Design review of a minibinder against a GntR family transcriptional regulator from Bacilli

Target sequence, possibly one domain of the protein: MSEMFNQREPVYLQVVRNFKEKVASGELQPGEEMPSRRELANTLGINPNTVQRAFKRMEEENLLYTEGNMPSRVTEDQSILGQVRSELMLDAVEHFIAAVKPIGVTLKEIQDKVEEQYLLEASQNGGDNE

Starting binder sequence: MPGVDISGLDEFEKKLAEDYYKEMEKLMEEGLKKPDFTLDEFLDIDDKVMKKVKKKYKEELKSEENKNKLDDVAPLVFAYFEKIFDKYKEELAQ

A model of the two together, with the target as the first chain:
Amino acid sequence: MSEMFNQREPVYLQVVRNFKEKVASGELQPGEEMPSRRELANTLGINPNTVQRAFKRMEEENLLYTEGNMPSRVTEDQSILGQVRSELMLDAVEHFIAAVKPIGVTLKEIQDKVEEQYLLEASQNGGDNE
Amino acid sequence: MPGVDISGLDEFEKKLAEDYYKEMEKLMEEGLKKPDFTLDEFLDIDDKVMKKVKKKYKEELKSEENKNKLDDVAPLVFAYFEKIFDKYKEELAQ
């Protein structure tokens, strides 16, 4: 079993989330061809039927499209891609707020700390002096 | 196997499909009697069937010729039972 999957959530939803993360980061490009159901199942070490269910969910959300018997491709719809980015950010913020609110931090403390940490990590990873 | 097209399968593939179908049918029968049979439980049943059939044919599946055949056949059987599961969920919603 791949170390990517936790046991608290259905695996097929974790596959969908991983796909959304890759799309948002640009690792998967609009219009990019997806691996087959069997290829992805082998790569992830999971049941191909679980991958098929994940693909079904992604098609229902219009994240993938399929033309005839061709392999599925990442959506090229920029509105949908923007929604994926917004969804991932909102989910992260909600998780963060749930974690810190019991500690009693103020909104200003949160804002200050997030800014400080974001800028610190950006300077470590994003130097343009090449 | 009603609803499963096996016409293009070789003899080993047909054997895999038949065993997969039989195990799915057995476990699905118990699940469909429940008042709240979930998608997660349906997928867990499929995982159990996949593991059981894979274990039964472990030696045959080692060969290069056969290694992918269970993964190729199981989705055909799964699709049939997925339709049954979806119909069950629709009927509960009424």
């Amino acid at each position: 079993m791949s170390e990517m999957f936790n046991q608290r959530e259905p695996v097929y939803l974790q596959v969908v989330r991983n796909f959304k993360e890759k799309v948002a980061s640009g690792e998967l490009q609009p219009g990019e061809e997806m691996p087959s159901r069997r290829e992805l199942a082998n790569t992830l070490g999971i049941n191909p039927n679980t991958v098929q269910r994940a693909f079904k969910r992604m098609e229902e959300e219009n994240l993938l499209y399929t033309e005839g018997n061709m392999p599925s491709r990442v959506t090229e719809d920029q509105s949908i891609l923007g929604q994926v980015r917004s969804e991932l950010m909102l989910d992260a913020v909600e998780h963060f707020i749930a974690a810190v609110k019991p500690i009693g931090v103020t909104l200003k403390e949160i804002q200050d700390k997030v800014e400080e940490q974001y800028l610190l990590e950006a300077s470590q990873n994003g130097g343009d002096n090449e | 196997m009603p609803g499963v097209d096996i016409s293009g399968l070789d003899e080993f593939e047909k054997k895999l499909a038949e065993d997969y179908y039989k195990e799915m049918e057995k476990l699905m029968e118990e699940g469909l009697k429940k008042p709240d049979f979930t998608l997660d439980e349906f997928l867990d049943i499929d995982d159990k069937v996949m593991k059981k059939v894979k274990k039964k044919y472990k030696e045959e599946l080692k060969s290069e010729e056969n290694k992918n055949k269970l993964d190729d056949v199981a989705p055909l059987v799964f699709a049939y039972f997925e339709k049954i599961f979806d119909k069950y969920k629709e009927e509960l919603a009424q």

All structures and changes in binding described here were computed from modelled interfaces, and none was measured.

Met50Phe + Asp71Asn was predicted to come out ahead of the starting binder. In the binder's second helix, Phe50 lay against target Asn47 and Pro48 as methionine had, but with a larger, stiffer surface. In the third helix, Asn71 stayed against Pro48 and added a hydrogen bond to target Asn42. Either could have helped, despite the loss of binder Glu82's salt bridge to target Arg53. This variant became the working design.

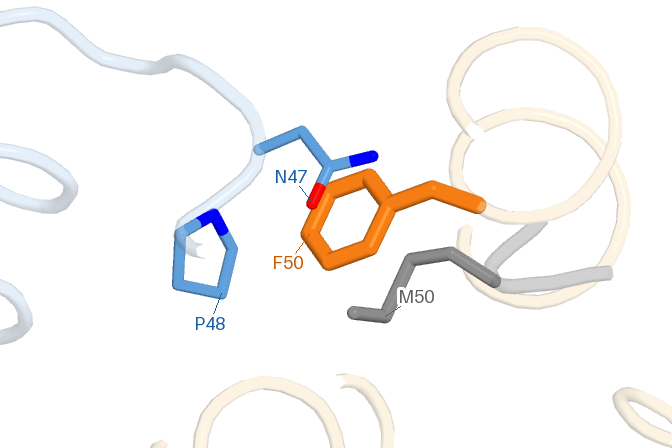
Met50Phe beside target Asn47 and Pro48, with the old side chain gray, the new one orange and target residues blue. Dashes in these pictures mark polar contacts in a single prediction; some don't hold up in repeat predictions, and the text doesn't count them.

Leu39Val + Glu82Trp was flagged for a large predicted loss of affinity. Binder Leu39, in the second helix, had rested against target Arg53, and Glu82, in the third, had paired with target Lys56. Valine has less reach and tryptophan cannot form a salt bridge, but the complex could not be modelled reliably, so the cause remained uncertain.

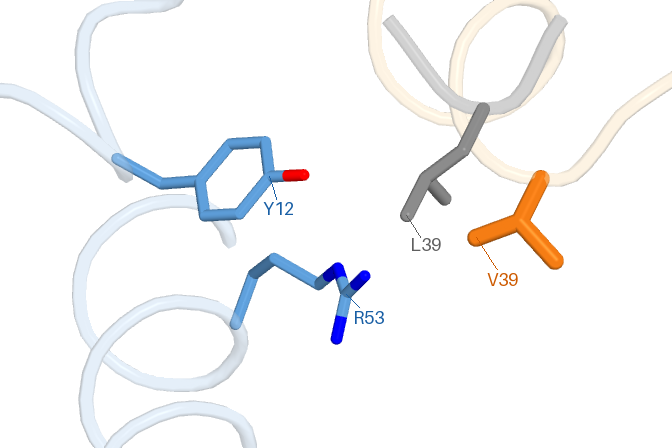
Leu39Val with target Tyr12 and Arg53.

The next variant carried Leu39Asp + Phe78Leu, and the computed outcome was a steep decline in binding. Asp39 lost leucine's contact with target Arg53, despite their opposite charges. Leu78, in the third helix, still met target Asn49, though without an aromatic face. Both mutations gave up nonpolar surface, a plausible shared cause.

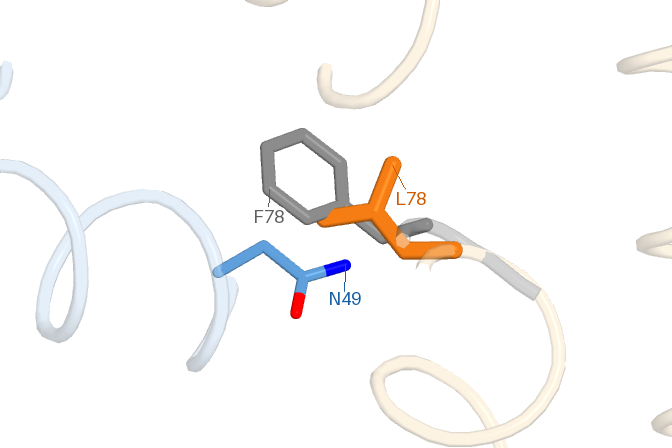
Phe78Leu beside target Asn49.

Asp47Leu + Asn71Ala was expected to fall far behind the working design. Binder Asp47, in the second helix, had only grazed target Asn47 and Thr50, while Asn71 had hydrogen-bonded to target Asn42. Neither new side chain can form hydrogen bonds, which may have mattered, but the model gave no trustworthy arrangement to inspect.

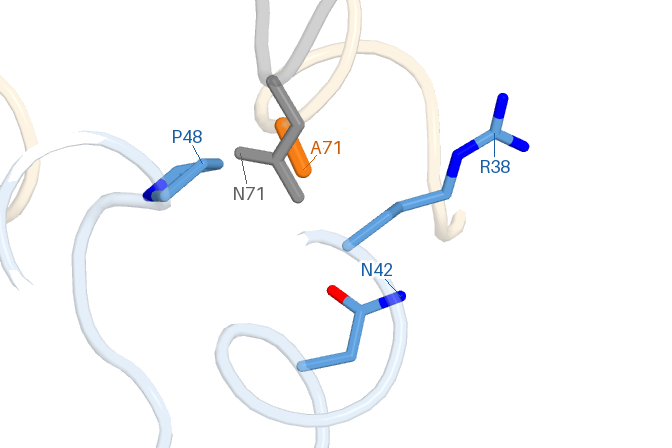
Asn71Ala with target Arg38, Asn42 and Pro48.

Asp44Met was flagged for a predicted gain in affinity. The aspartate, in the binder's second helix, had made no consistent contact, whereas methionine reached Glu9 and Pro10 in a target loop. A flexible, uncharged chain probably suited the proline ring and avoided repulsion from the glutamate. Nearby, binder Asp40 gained a hydrogen bond to target Tyr12, the backbone of Asp46 bonded to target Asn47, and Asp47 settled against target Val11. The mutation was carried forward.

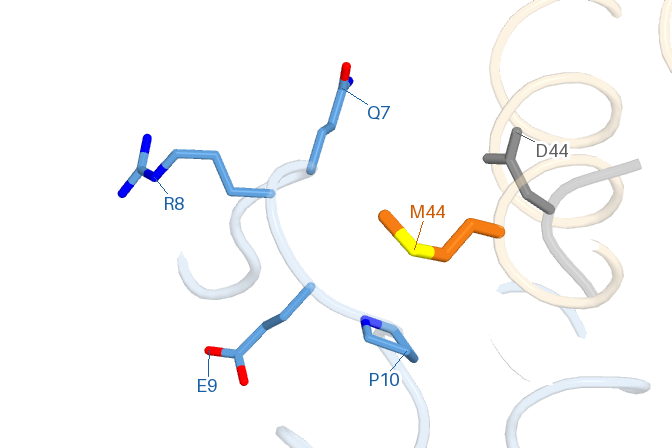
Asp44Met beside target Gln7, Arg8, Glu9 and Pro10.

With Asp46Val + Phe78Val, the modelled outcome was a sharp drop in binding. Binder Asp46, in the second helix, had hydrogen-bonded to target Asn47 and Asn49, which valine only brushed. Val78 remained against Asn49, but binder Asp47 lost its bond to target Asn47. Stripping a polar partner from these amides was a likely cost, although the pair did not isolate it.

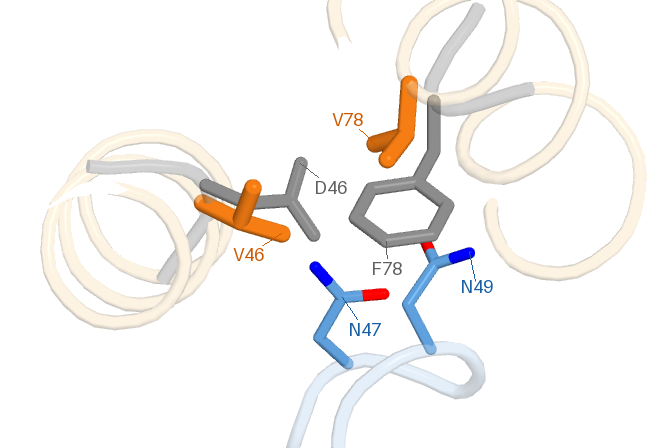
Asp46Val + Phe78Val with target Asn47 and Asn49.

Lys51Tyr + Asn71Trp was predicted to finish about level with the working design. Lys51, in the second helix, had scarcely reached target Gln7, while tyrosine lay against target Ile46 and bonded to the backbone of Asn47. Trp71 exchanged the hydrogen bond to target Asn42 for bonds to the backbone of Ala41 and Ile46, and covered Ala41, Asn42, Gly45 and Pro48. The contacts did not explain why this broader interface brought no gain, and neither mutation was kept.

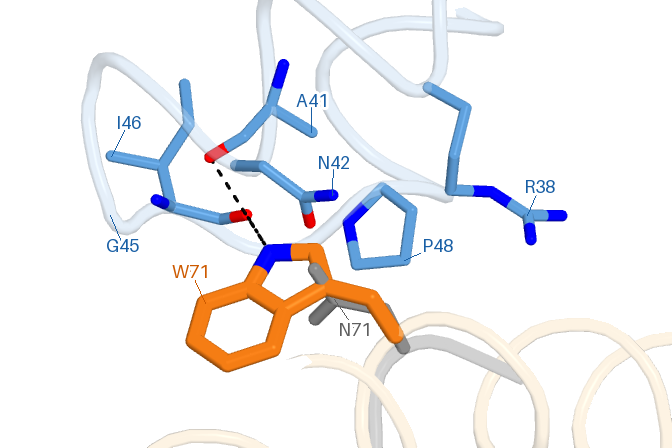
Asn71Trp with target Arg38, Ala41, Asn42, Gly45, Ile46 and Pro48.

Phe50Gln drew a flag for a large computed loss of affinity. The binder's ring had covered target Ile46, Asn47 and Pro48. Glutamine still met Ile46 and Asn47 and bonded to the latter's backbone, but left Pro48. Hydrogen bonds from binder Asp46 to target Asn49 and from binder Asp47 to target Asn47 also disappeared. The ring seemed to support the neighboring polar network in a way that glutamine could not.

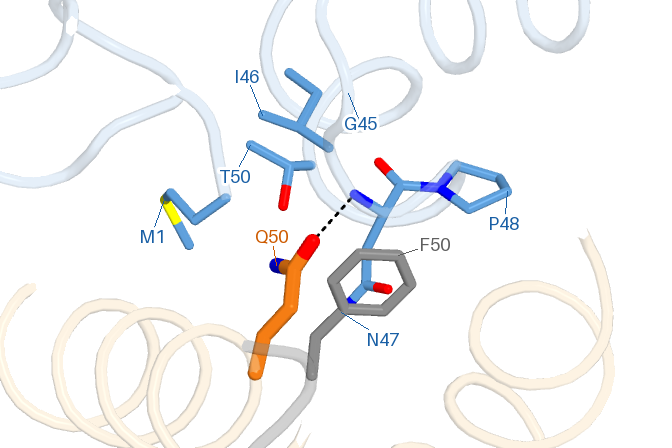
Phe50Gln with target Met1, Gly45, Ile46, Asn47, Pro48 and Thr50.

Phe78Val was then made alone, and predicted binding declined. Valine still touched target Asn49, but binder Asp46 lost its bond to that residue and Asp47 its bond to target Asn47. The larger ring may have held this region in register. Because the earlier pair had fared worse still, Asp46Val probably carried a cost of its own.

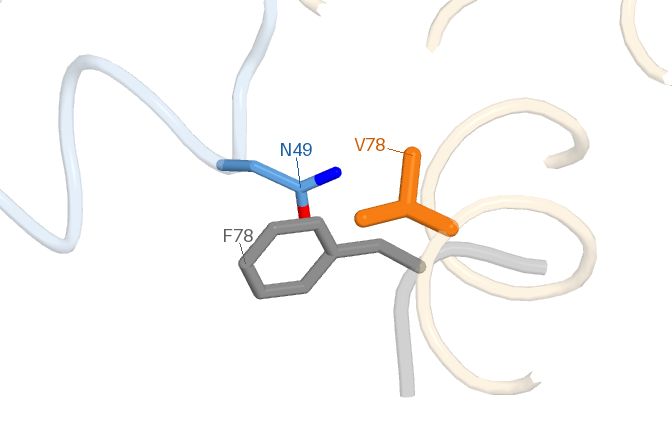
Phe78Val beside target Asn49.

Met44Glu + Asn68Ser was expected to trail the working design. Glu44 lost methionine's contacts with target Glu9 and Pro10, and Ser68, in the third helix, lost a marginal contact with target Asn42. Binder Asp47 also let go of target Val11 and Thr50. The result fitted the earlier sign that an acid at binder position 44 suited this loop poorly, though serine may have contributed.

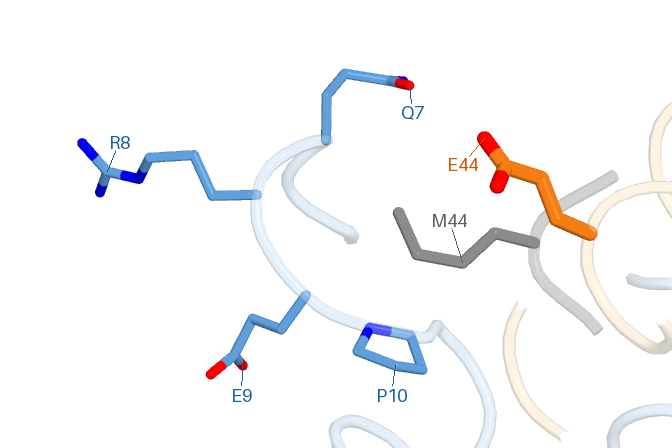
Met44Glu beside target Gln7, Arg8, Glu9 and Pro10.

The flag on Asp46Glu was for a predicted loss of affinity. Glutamate kept a hydrogen bond to target Asn47, but the bond to Asn49 and the one from its own backbone to Asn47 were gone. Binder Asp40 also lost its bond to target Tyr12. Since the charge was unchanged, aspartate's shorter reach appeared to matter.

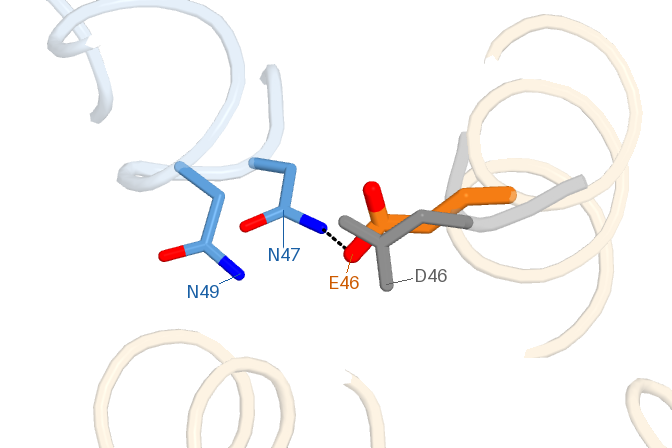
Asp46Glu with target Asn47 and Asn49.

The binder next received Asp47Asn, and its computed binding fell heavily. Aspartate had rested on target Val11 and hydrogen-bonded to target Asn47 and Thr50, whereas asparagine made only glancing contact with the latter pair. Binder Met44 also came away from target Glu9 and Pro10. The amide is similar in size but neutral, with a donor in place of an acceptor, which suggested that the site depended on the carboxylate.

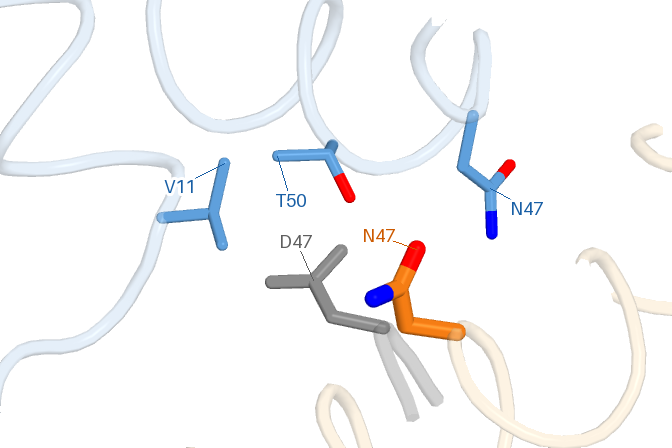
Binder Asp47Asn with target Val11, Asn47 and Thr50.

Leu39Glu + Leu43Lys was predicted to land far behind the working design. Binder Leu39 had by then been only just touching target Arg53, while Leu43, a helical turn away, lay against Tyr12 and Arg53. Lysine would bring a positive charge beside the arginine and weaken a nonpolar patch. That explanation remained tentative, because no dependable binding pose emerged.

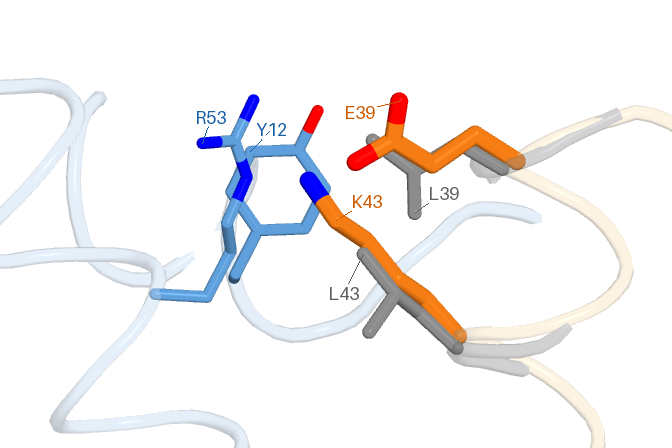
Leu39Glu + Leu43Lys laid onto the working design's pose, with target Tyr12 and Arg53.

Phe50Leu was flagged for a large drop in modelled affinity. Leucine kept contact with target Asn47 but lost Ile46 and Pro48, and the binder shifted. Its Glu82 regained the salt bridge to target Arg53, but Met44 left Glu9 and Pro10, and Asp40 lost its bond to Tyr12. Together with the glutamine result, this suggested that position 50 needed the ring's size and shape as well as its hydrophobicity.

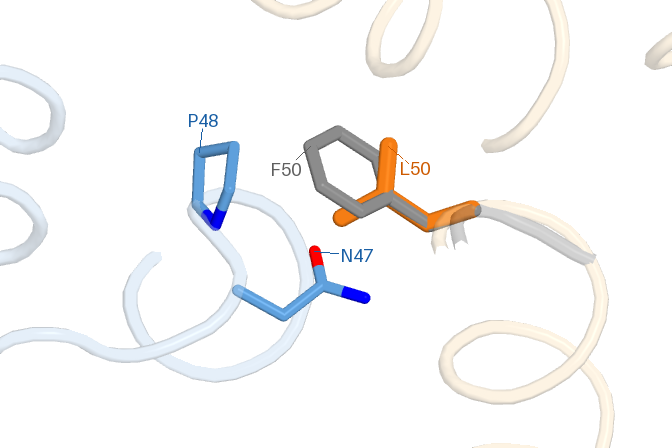
Phe50Leu with target Asn47 and Pro48, the old binder laid onto the new pose.

For Asp40Glu + Lys51Arg, both in the second helix, the predicted outcome was weaker binding. Glu40 stayed against target Pro10 but lost aspartate's hydrogen bond to Tyr12. Arg51 improved on lysine's faint contact, meeting target Met1 and bonding to Gln7. The new contacts near the target's N-terminus may have been worth less than the lost bond, though neither mutation was tried alone.

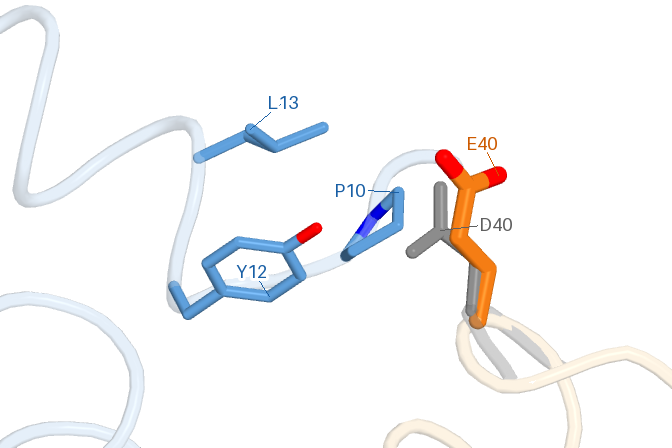
Asp40Glu with target Pro10, Tyr12 and Leu13.

Asp47His + Asn68Thr was expected to rank far below the working design. Histidine replaced the binder carboxylate that had engaged target Val11, Asn47 and Thr50, while threonine replaced a residue at the fringe of target Asn42. The complex could not be placed with confidence, but the earlier Asp47Asn result made the missing carboxylate the likelier cause.

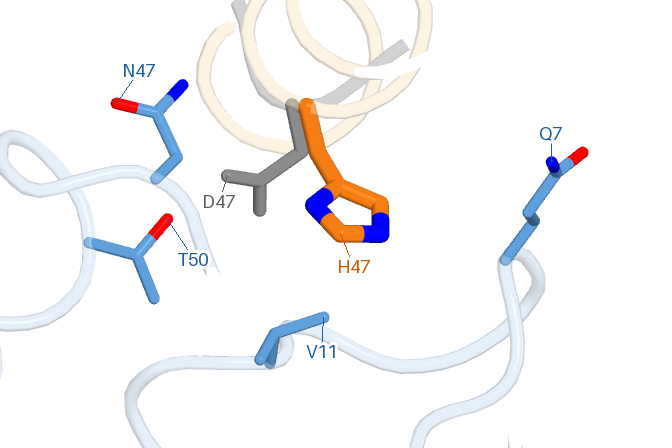
Asp47His with target Gln7, Val11, Asn47 and Thr50.

Leu43Met + Pro75Glu raised a flag for a computed gain in affinity. Met43 preserved leucine's contacts with target Tyr12 and Arg53. Glu75, in the third helix, stayed against target Pro48 and added a salt bridge to Arg38. Binder Leu39 and Asn71 also settled against target Arg53 and Arg38 respectively, and the backbone of Ala74 bonded to Asn49. The salt bridge and the removal of a proline from a helix were plausible benefits, but methionine's share was unknown. This variant became the working design.

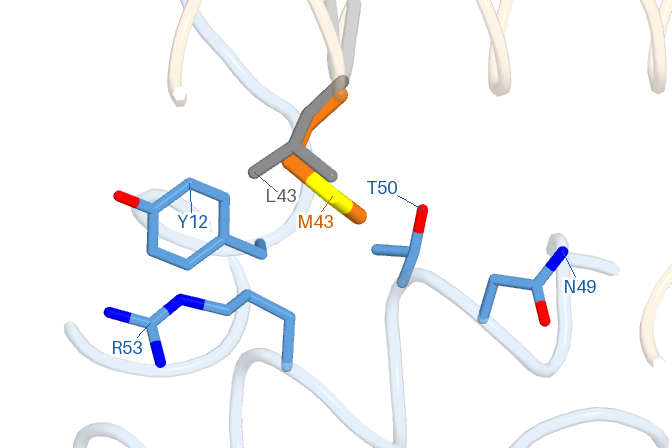
Leu43Met with target Tyr12, Asn49, Thr50 and Arg53.

The binder was changed by Thr38Asp + Tyr80Arg, and predicted binding stayed about the same. Position 38 sat in a loop and position 80 in the third helix, and neither made sustained contact with the target before or after, which probably explained the tolerance. These mutations were not kept.

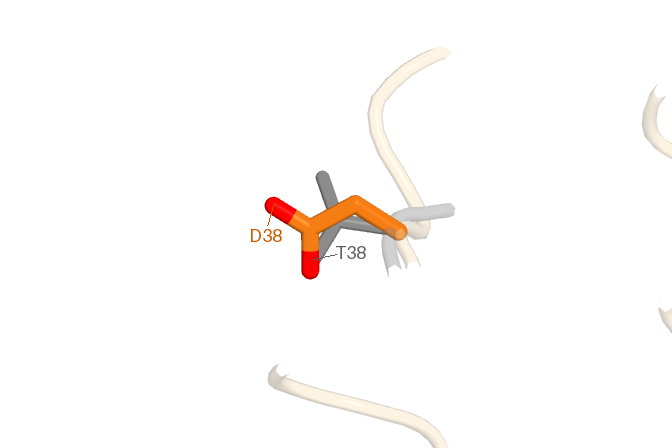
Thr38Asp, with no target residue close enough to be drawn.

The best design overall combined Leu43Met + Asp44Met + Met50Phe + Asp71Asn + Pro75Glu. Its predicted binding was far better than the starting binder's, and its interface was modelled with confidence.

Final binder sequence: MPGVDISGLDEFEKKLAEDYYKEMEKLMEEGLKKPDFTLDEFMMIDDKVFKKVKKKYKEELKSEENKNKLNDVAELVFAYFEKIFDKYKEELAQ

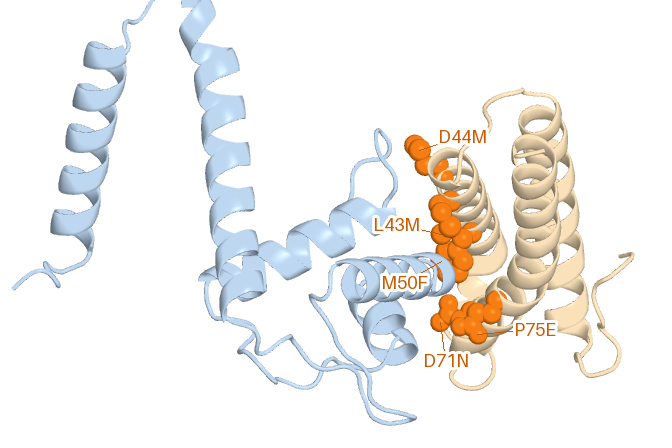
The final complex, with the target pale blue, the binder pale orange and side chains that differ from the start as orange spheres.

At the center of the site, the predictions favored short acids flanked by aromatic rings. Binder Asp46 and Asp47 supplied hydrogen bonds to target Asn47, Asn49 and Thr50, while Phe50 covered Ile46, Asn47 and Pro48, and Phe78 lay against Asn49. Even conservative substitutions here weakened computed binding.

Toward target Glu9, Pro10, Tyr12 and Arg53, the predictions favored nonpolar side chains at binder positions 39, 43 and 44, with methionine at 44 the only gain traced to a single mutation. Asp40 supplied the hydrogen bond to Tyr12. On the other flank, the favored arrangement placed binder Asp72 and Glu75 against target Arg38, Asn71 against Asn42, and Lys54 within hydrogen-bonding reach of the Gly45 backbone, although none of these was tested alone.

The predictions argued against lengthening the acid at binder position 46, neutralizing the one at 47, or replacing the rings at 50 and 78 with smaller side chains. Charges at 39, 43 and 44 also looked unfavorable, on evidence that came largely from paired mutations. Extra contacts from 51 and 71 were not enough to improve predicted binding, and the better-ranked designs extended the interface while keeping its central hydrogen bonds intact.